# Mutating a nanobody against a Maricaulis RelE/ParE family toxin

The target is a type II toxin-antitoxin system RelE/ParE family toxin from Maricaulis, or possibly one domain of it.

Target sequence: MSRPLVQQKAADADLLAAVDYYVLEAGEPVALRFVEAFGAACNHIAEWPETGSSRFGADLGLPGLRHWRIEGFPYAVFYIAHADQIDIWRVLHLGSDIPAWMIDP

Starting nanobody, numbered sequentially along the chain: QVQLQESGGGLVQAGGSLRLSCAASGTISNILIMGWYRQAPGKEREFVATILRGGSTNYADSVKGRFTISRDNAKNTVYLQMNSLKPEDTAVYYCAVRPISRLWEDYWGQGTQVTVSS

Co-folded model of the target and the binder:
């Protein structure tokens, strides 16, 4: 039933940076909880892609852009759901300049 | 496109030891989590141990103190040293990994049989 998730290389980089941050600042157990929460967010997106917020899509000229928050962490998964797959574009800190990060790789 | 190959299973007497290995190949970058799971006949697959890229480990209570997980990041290989084996440890052991590009779902090996006789 669920469309496959396809993770973009920019999201790989986002995740590496976030994981490295939590390993350094809070330890590997917290980094693992972040990974688990990210995975749960991805599974939610795969099942219920229409539930993500579309707040930034208009501002960026990216129709269909949605995001879903990673529970327990100030990060969100940014994605676009297509008919046959769901593209995970970025994983960004919600306190950051989201428009700037989406444009500048 | 990750393939996993377990090895090192076999038949061993209670109290004995075995060392399992699992090598990951294919399109691999930054395997964050590697782990071992097991499934005995008629039971659900259960967690045994995991190890993160940085070496942090987690163990099921039933194996703690007897099993040691380790990894070689250069070879993309994870190991399970199993000591003081009991008949209850009899199961098919599965390797699982999560690369950074796919953290929502494990890649799984085909499994290796461990049989502990009393």
């Amino acid at each position: 039933m669920s469309r496959p998730l396809v993770q973009q290389k920019a999201a790989d980089a986002d995740l590496l940076a976030a994981v490295d941050y939590y390993v350094l600042e809070a330890g590997e157990p917290v980094a693992l909880r972040f990974v688990e929460a990210f995975g749960a967010a991805c599974n939610h997106i795969a099942e219920w892609p229409e539930t993500g917020s579309s707040r930034f899509g208009a501002d960026l000229g990216l129709p269909g852009l949605r995001h879903w928050r990673i529970e327990g962490f100030p990060y969100a998964v940014f994605y676009i759901a297509h008919a046959d797959q769901i593209d995970i574009w970025r994983v960004l800190h919600l306190g950051s300049d989201i428009p700037a990060w989406m444009i500048d790789p | 496109q990750v393939q996993l190959q377990e090895s090192g299973g076999g038949l061993v007497q209670a109290g004995g030891s075995l060392r399992l290995s699992c090598a990951a190949s294919g399109t691999i970058s930054n395997i964050l989590i590697m782990g071992w799971y097991r499934q005995a006949p008629g039971k659900e697959r259960e967690f045994v141990a995991t190890i993160l890229r940085g070496g942090s480990t987690n163990y099921a209570d039933s194996v703690k103190g007897r099993f040691t997980i380790s990894r070689d990041n250069a070879k993309n290989t994870v190991y399970l040293q199993m000591n003081s084996l009991k008949p209850e440890d009899t199961a098919v052991y599965y390797c699982a990994v999560r690369p950074i590009s796919r953290l929502w779902e494990d890649y799984w090996g085909q499994g290796t049989q461990v049989t502990v006789s009393s």

All structures here are computed, and every effect on binding is a prediction from the modelled interface rather than a measurement.

## I100L

The first mutant, I100L in CDR3, is expected to leave affinity about where it is. The binder's Ile100 makes a backbone hydrogen bond to Gln7 on a target strand and packs against the target's helical Asp12, Leu15 and Leu16. Leucine keeps the hydrogen bond and the Asp12 contact but lets go of both leucines.

Elsewhere, the binder's Thr50 gains a hydrogen bond to target Glu28, while its Arg53 loses a salt bridge to target Asp20. These changes may roughly cancel. The starting design remains the baseline.

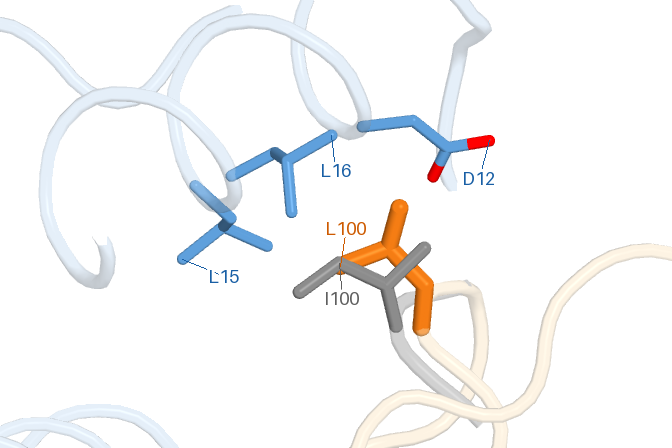
I100L beside target Asp12, Leu15 and Leu16, with the old side chain in gray, the new one in orange and the target's residues in blue. Only one of the repeated predictions is pictured each time, with dashes for its possible hydrogen bonds; the description keeps to bonds found in a majority of the models.

## R98K and I100V

With R98K and I100V together in CDR3, the modelled interface improves. The binder's Arg98 has no persistent contact with the target, and lysine only grazes target Val35. Val100 retains everything isoleucine has: the backbone hydrogen bond to Gln7 and the packing on Asp12, Leu15 and Leu16.

Valine is branched at the beta carbon like isoleucine, so it may fill the same spot more compactly. The contacts change too little to explain the gain, however, and neither mutation can be credited alone. Both enter the new baseline.

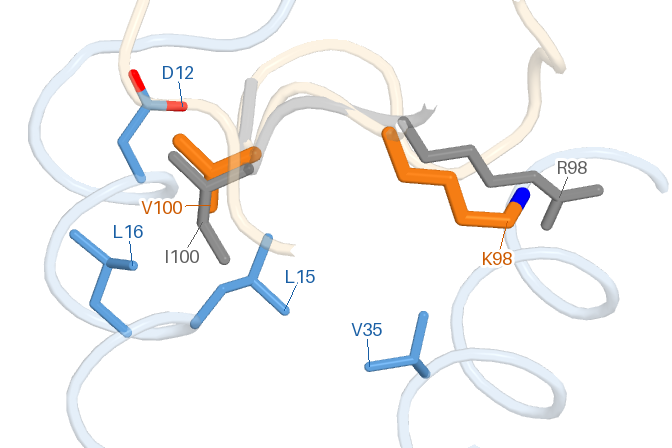
I100V and R98K with target Asp12, Leu15, Leu16 and Val35.

## N58L

N58L, in CDR2, is expected to enhance affinity. The binder's Asn58 only brushes the target's Glu28 and Leu32, whereas leucine settles against Glu28. Although glutamate ends in a charge, its stem is aliphatic, and a nonpolar neighbour can plausibly cover that stem at a lower desolvation cost than an amide would pay. Leu58 is carried forward.

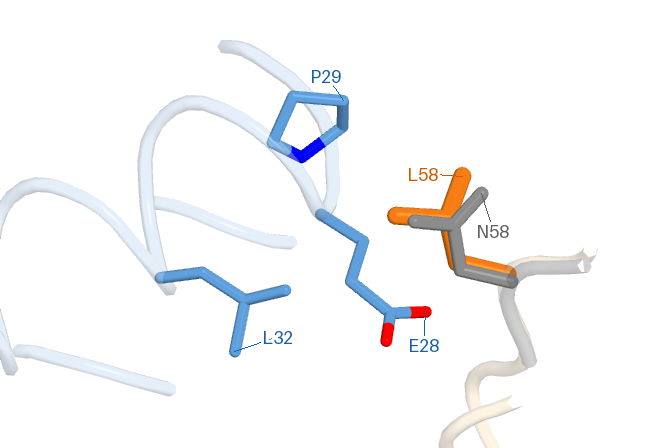
N58L with target Glu28, Pro29 and Leu32.

## L32P

The modelled interface deteriorates sharply with L32P in CDR1. The binder's Leu32 rests on target Val19, but proline sits against Leu16, about a helical turn away. The binder's Thr50 and Thr57 both lose their hydrogen bonds to target Glu28.

New contacts do appear, from binder Asn30 to target Leu16, Ser56 to Glu28, and Arg53 to Asp20 as a salt bridge, but they do not compensate. Proline is shorter than leucine and constrains the backbone, so it probably changes how the loops sit on the target. The baseline keeps Leu32.

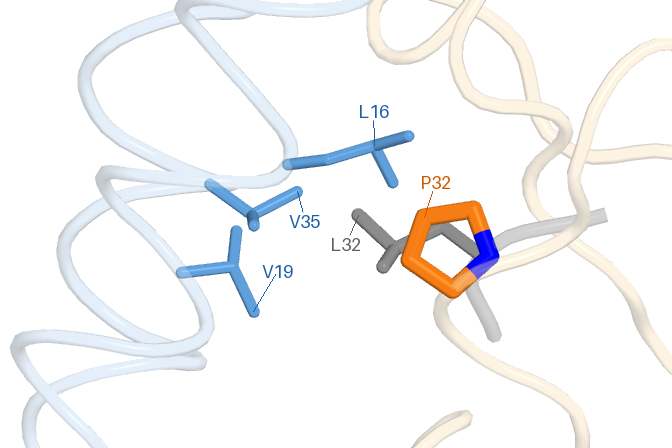
L32P with target Leu16, Val19 and Val35.

## S101D and R102K

Combining S101D and R102K in CDR3 makes no appreciable difference to predicted affinity. The binder's Ser101 lies at the edge of contact with target Gln7 and Asp12, and aspartate packs on Gln7. Neither arginine nor lysine at 102 engages the target consistently. This stretch of the loop seems fairly tolerant, even of an added negative charge, though opposing effects could be hidden in the pair. Neither mutation is kept.

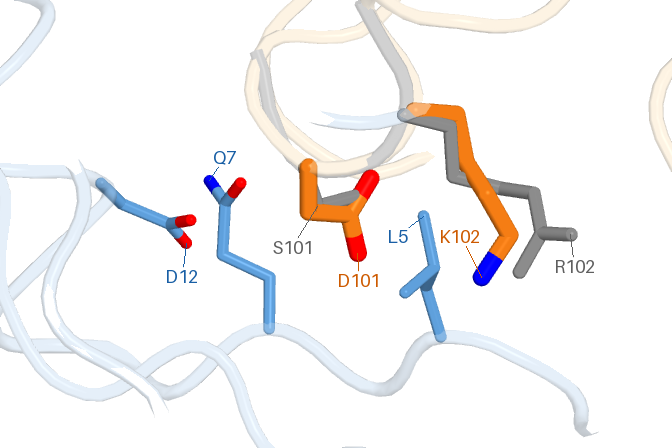
S101D and R102K with target Leu5, Gln7 and Asp12.

## L32I

L32I is expected to reduce affinity, conservative though this CDR1 mutation is. Isoleucine keeps leucine's contact with target Val19 and adds Leu16. As with proline, though, the binder's Thr50 and Thr57 lose their hydrogen bonds to Glu28, while its Arg53 pairs with Asp20 and its Ser56 packs on Glu28.

The recurring pattern suggests that leucine's shape helps position the nanobody so that CDR2 can hold Glu28, and that hydrophobicity alone is not enough. The baseline is unchanged.

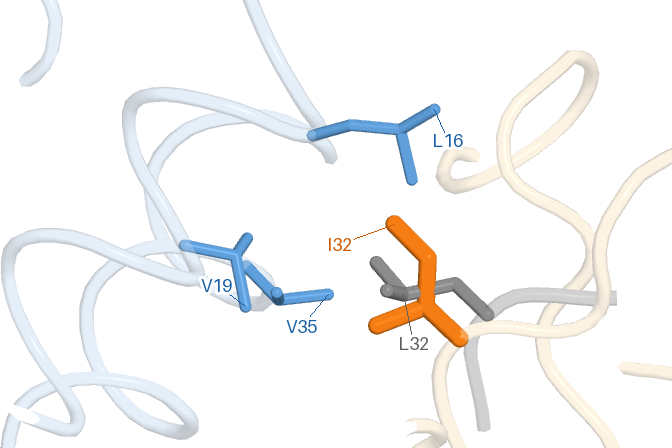
L32I with target Leu16, Val19 and Val35.

## L32I and L58N

Pairing L32I in CDR1 with L58N, which restores the original CDR2 residue, also lowers predicted affinity. Ile32 now makes only glancing contact with target Leu16, Val19 and Val35, and Asn58 gives up leucine's packing on Glu28 with nothing lasting in its place.

The binder's Thr50 again loses its hydrogen bond to Glu28. Fresh packing of binder Asn30, Leu52 and Ser56 on target Leu16, Leu32 and Glu28, respectively, does not rescue the mutant. The result agrees with the single mutations, which favor leucine at both positions, and both leucines stay.

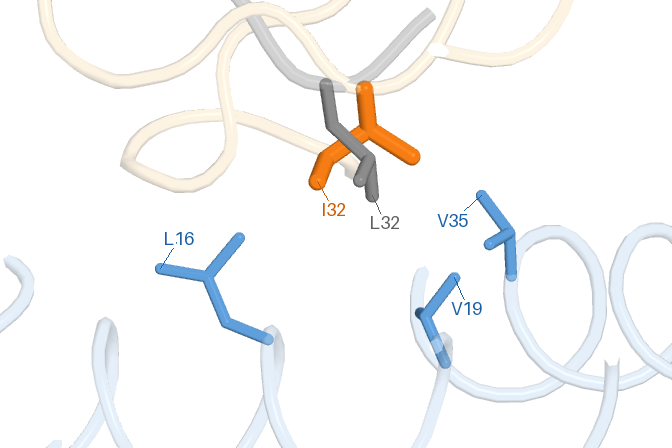
L32I with target Leu16, Val19 and Val35.

## L52T

A large loss of affinity is predicted for L52T in CDR2. The binder's Leu52 packs on target Glu28, while threonine scarcely reaches Glu28 or Val23. Being shorter and more polar, threonine probably leaves this partly hydrophobic helical surface poorly covered, and its hydroxyl finds no hydrogen bond on the target in return. Leu52 is retained.

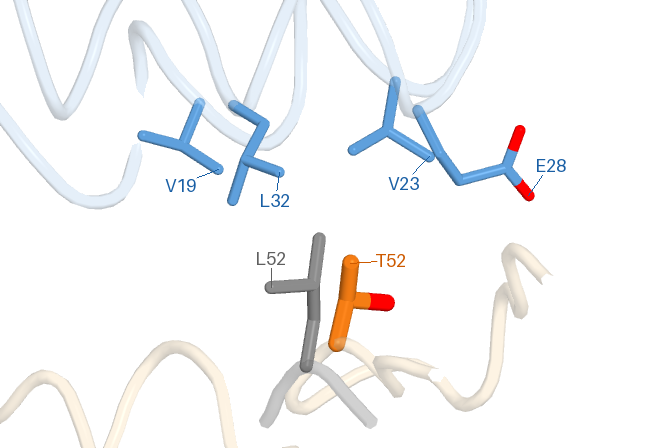
L52T with target Val19, Val23, Glu28 and Leu32.

## V100Y

V100Y, back in CDR3, makes the modelled interface deteriorate badly. Tyrosine preserves valine's backbone hydrogen bond to target Gln7 and its packing on Asp12 and Leu16, but loses Leu15.

That lost contact is unlikely to be the whole story, since leucine at this position also loses it without an overall penalty. More likely, the site accommodates aliphatic side chains but has little room for a large, rigid ring. Val100 stays in the baseline.

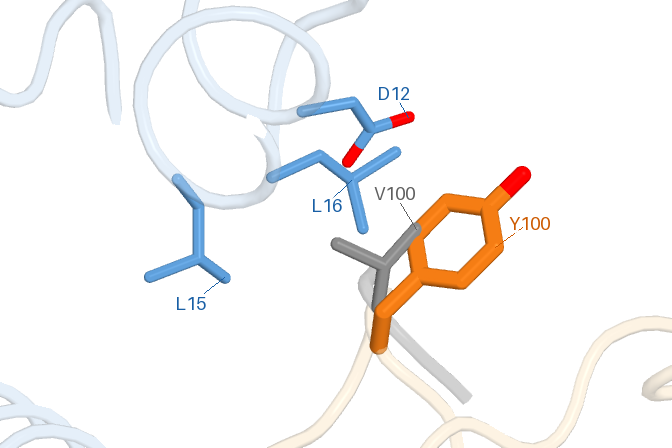
V100Y with target Asp12, Leu15 and Leu16.

## R53L

The modelled interface improves when R53L is made in CDR2. Although the binder's Arg53 forms a salt bridge to target Asp20 in the starting design, it has no stable target contact in the current baseline. Leucine makes only a light touch on target Leu16.

So small a contact hardly explains the gain. One possibility is that an unpaired, flexible charge is less welcome beside this hydrophobic helix face than a nonpolar group. Leu53 joins Leu58, Lys98 and Val100 in the baseline.

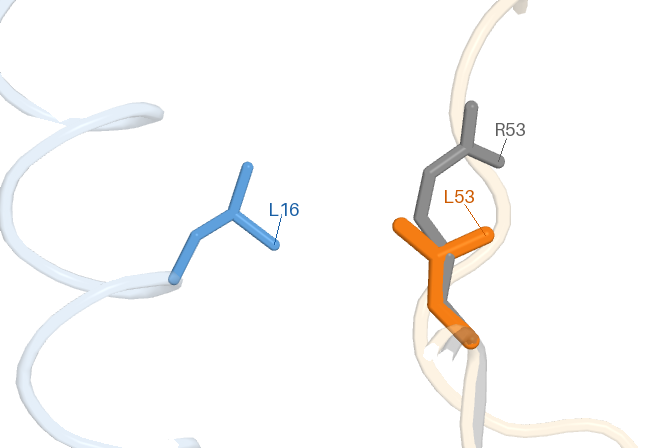
R53L with target Leu16.

## T50R

For T50R in CDR2, the expectation is reduced affinity. The binder's Thr50 hydrogen-bonds to target Glu28. Arginine could in principle form a salt bridge there, but it lies against the target's Leu32 instead. The backbone hydrogen bond from binder Thr57 to Glu28 also goes, as does the packing of binder Leu58 on target Pro29.

Arginine is probably too long for a spot that a short hydroxyl already reaches, and so unsettles its neighbours. Thr50 is kept.

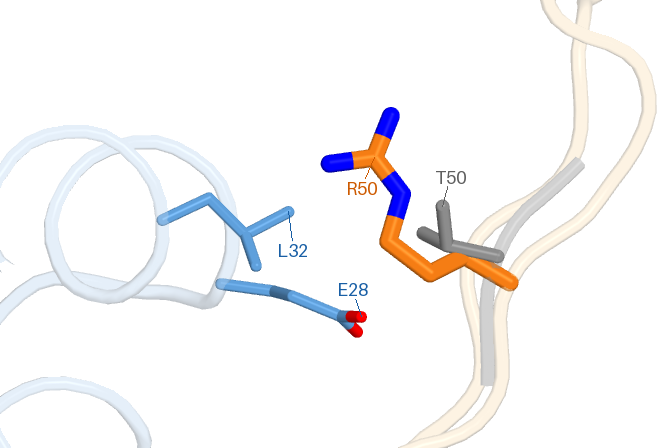
T50R with target Glu28 and Leu32.

## L103M

L103M in CDR3 is predicted to weaken binding. Methionine touches the same hydrophobic target residues as leucine: Leu15, Val35 and Phe38. Nearby, the binder's Lys98 gains packing on Val35, while its Val100 loses Leu15.

The contacts at 103 itself do not account for the decline. Branched leucine may fill this patch more snugly than flexible methionine and better support the adjoining loop. The baseline holds on to Leu103.

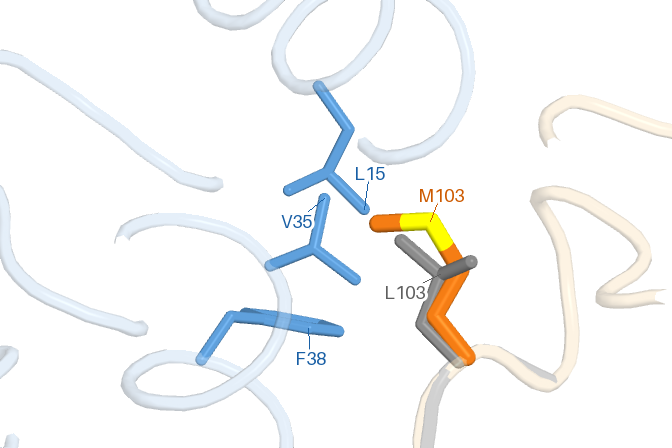
L103M with target Leu15, Val35 and Phe38.

## W104V

W104V in CDR3 is expected to reduce affinity severely. The binder's Trp104 spans a pocket between the target's strand residues Leu5, Gln7 and Ile88 and its helical Phe38, Gly39 and Cys42. Valine keeps only Gly39 and Cys42.

Glycine's lack of a side chain presumably leaves room for the flat indole to lie against the helix and extend to the strands, a distance valine cannot cover. The mutation is dropped.

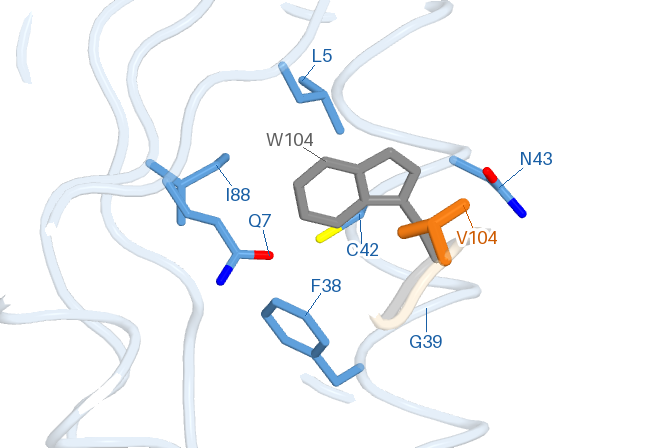
W104V with target Leu5, Gln7, Phe38, Gly39, Cys42, Asn43 and Ile88.

## W104L

With W104L, the modelled interface again deteriorates steeply. Leucine is longer than valine, yet it too contacts only target Gly39 and Cys42, giving up tryptophan's hold on Leu5, Gln7, Phe38 and Ile88. Together these mutants suggest that the pocket needs the breadth of a large ring, beyond simple hydrophobicity. Trp104 remains.

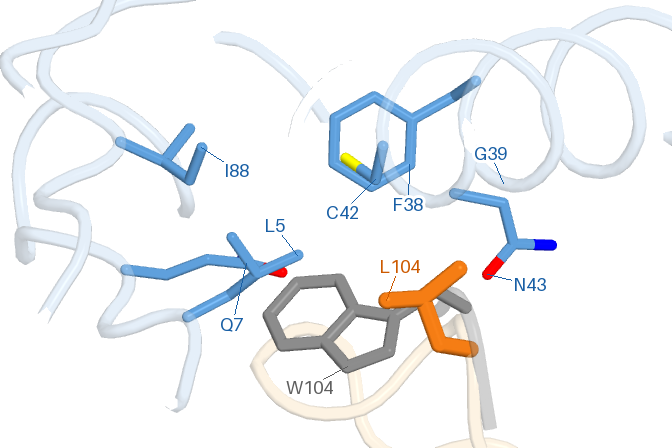
W104L with target Leu5, Gln7, Phe38, Gly39, Cys42, Asn43 and Ile88.

## T57V

Predicted affinity holds about steady with T57V in CDR2. The binder's residue 57 hydrogen-bonds to target Glu28 through its backbone, and valine does so just as threonine does. Exchanging the hydroxyl for a methyl preserves the side chain's shape, which probably explains the tolerance. With nothing gained, the baseline keeps Thr57.

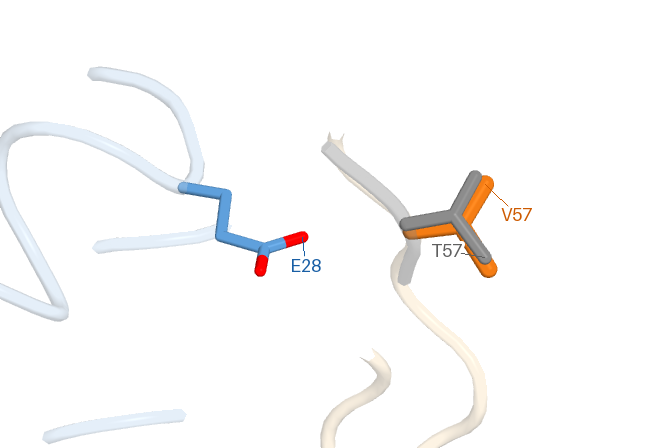
T57V with target Glu28.

## L32D and L52S

Making L32D in CDR1 together with L52S in CDR2 is expected to reduce affinity drastically. In the baseline, these binder leucines pack on target Val19 and Glu28, respectively. The mutant cannot be placed on the target with confidence, so its contacts cannot be interpreted.

Putting a charge by a hydrophobic helix face while shrinking another packing residue to a small polar one is plausibly costly, in line with the earlier mutants at both positions. The blame cannot be divided between them, and neither is adopted.

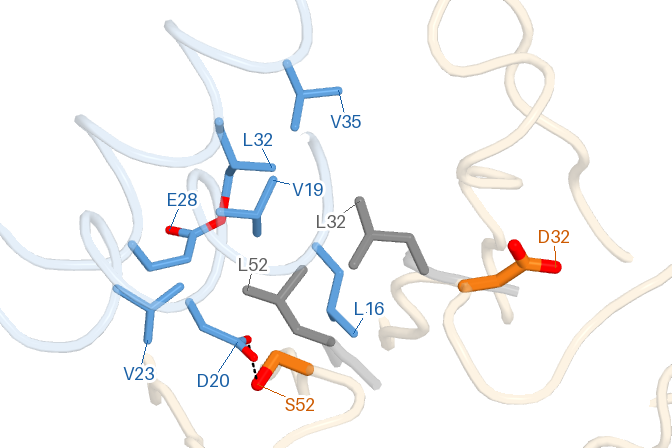
L52S and L32D with target Leu16, Val19, Asp20, Val23, Glu28, Leu32 and Val35.

## The resulting design

The best design carries R53L, N58L, R98K and I100V. Its interface is modelled with confidence and is much improved over that of the starting nanobody.

Final sequence: QVQLQESGGGLVQAGGSLRLSCAASGTISNILIMGWYRQAPGKEREFVATILLGGSTLYADSVKGRFTISRDNAKNTVYLQMNSLKPEDTAVYYCAVKPVSRLWEDYWGQGTQVTVSS

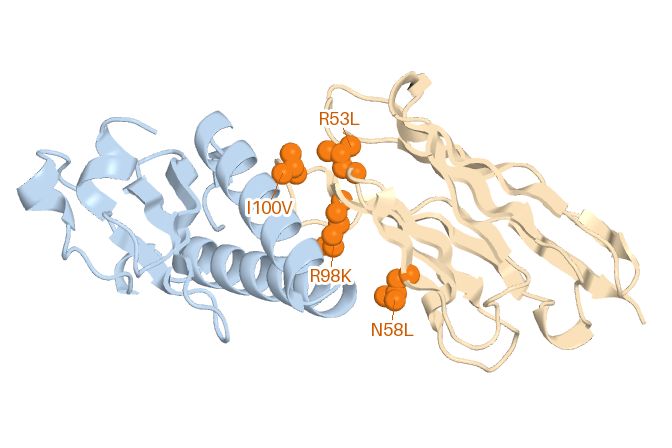
The final complex, with the target in pale blue, the binder in pale orange and the side chains that differ from the start as orange spheres.

## What this target wants from a binder

The predictions favor a largely hydrophobic CDR3 anchor. Tryptophan at 104 bridges the target's strands and helix, and leucine at 103 covers Leu15, Val35 and Phe38. Position 100 suits a modest aliphatic residue, valine in the best design, with its backbone bonded to target Gln7.

In CDR1, they favor leucine at 32 against target Val19, next to the binder's Ile33, which packs on the target's Leu32 and Val35. CDR2 surrounds target Glu28, with hydrogen bonds from Thr50, Ser56 and the backbone of 57, and packing from leucines at 52 and 58. Leucine is also preferred to arginine at 53, while the conservative swap at 57 and the paired changes at 101 and 102 are tolerated.

The predictions argue against smaller aliphatic residues at 104, methionine at 103, a bulky ring at 100, a long charged side chain at 50 and a small polar one at 52. They also disfavor replacing the binder's Leu32, even with its isomer isoleucine.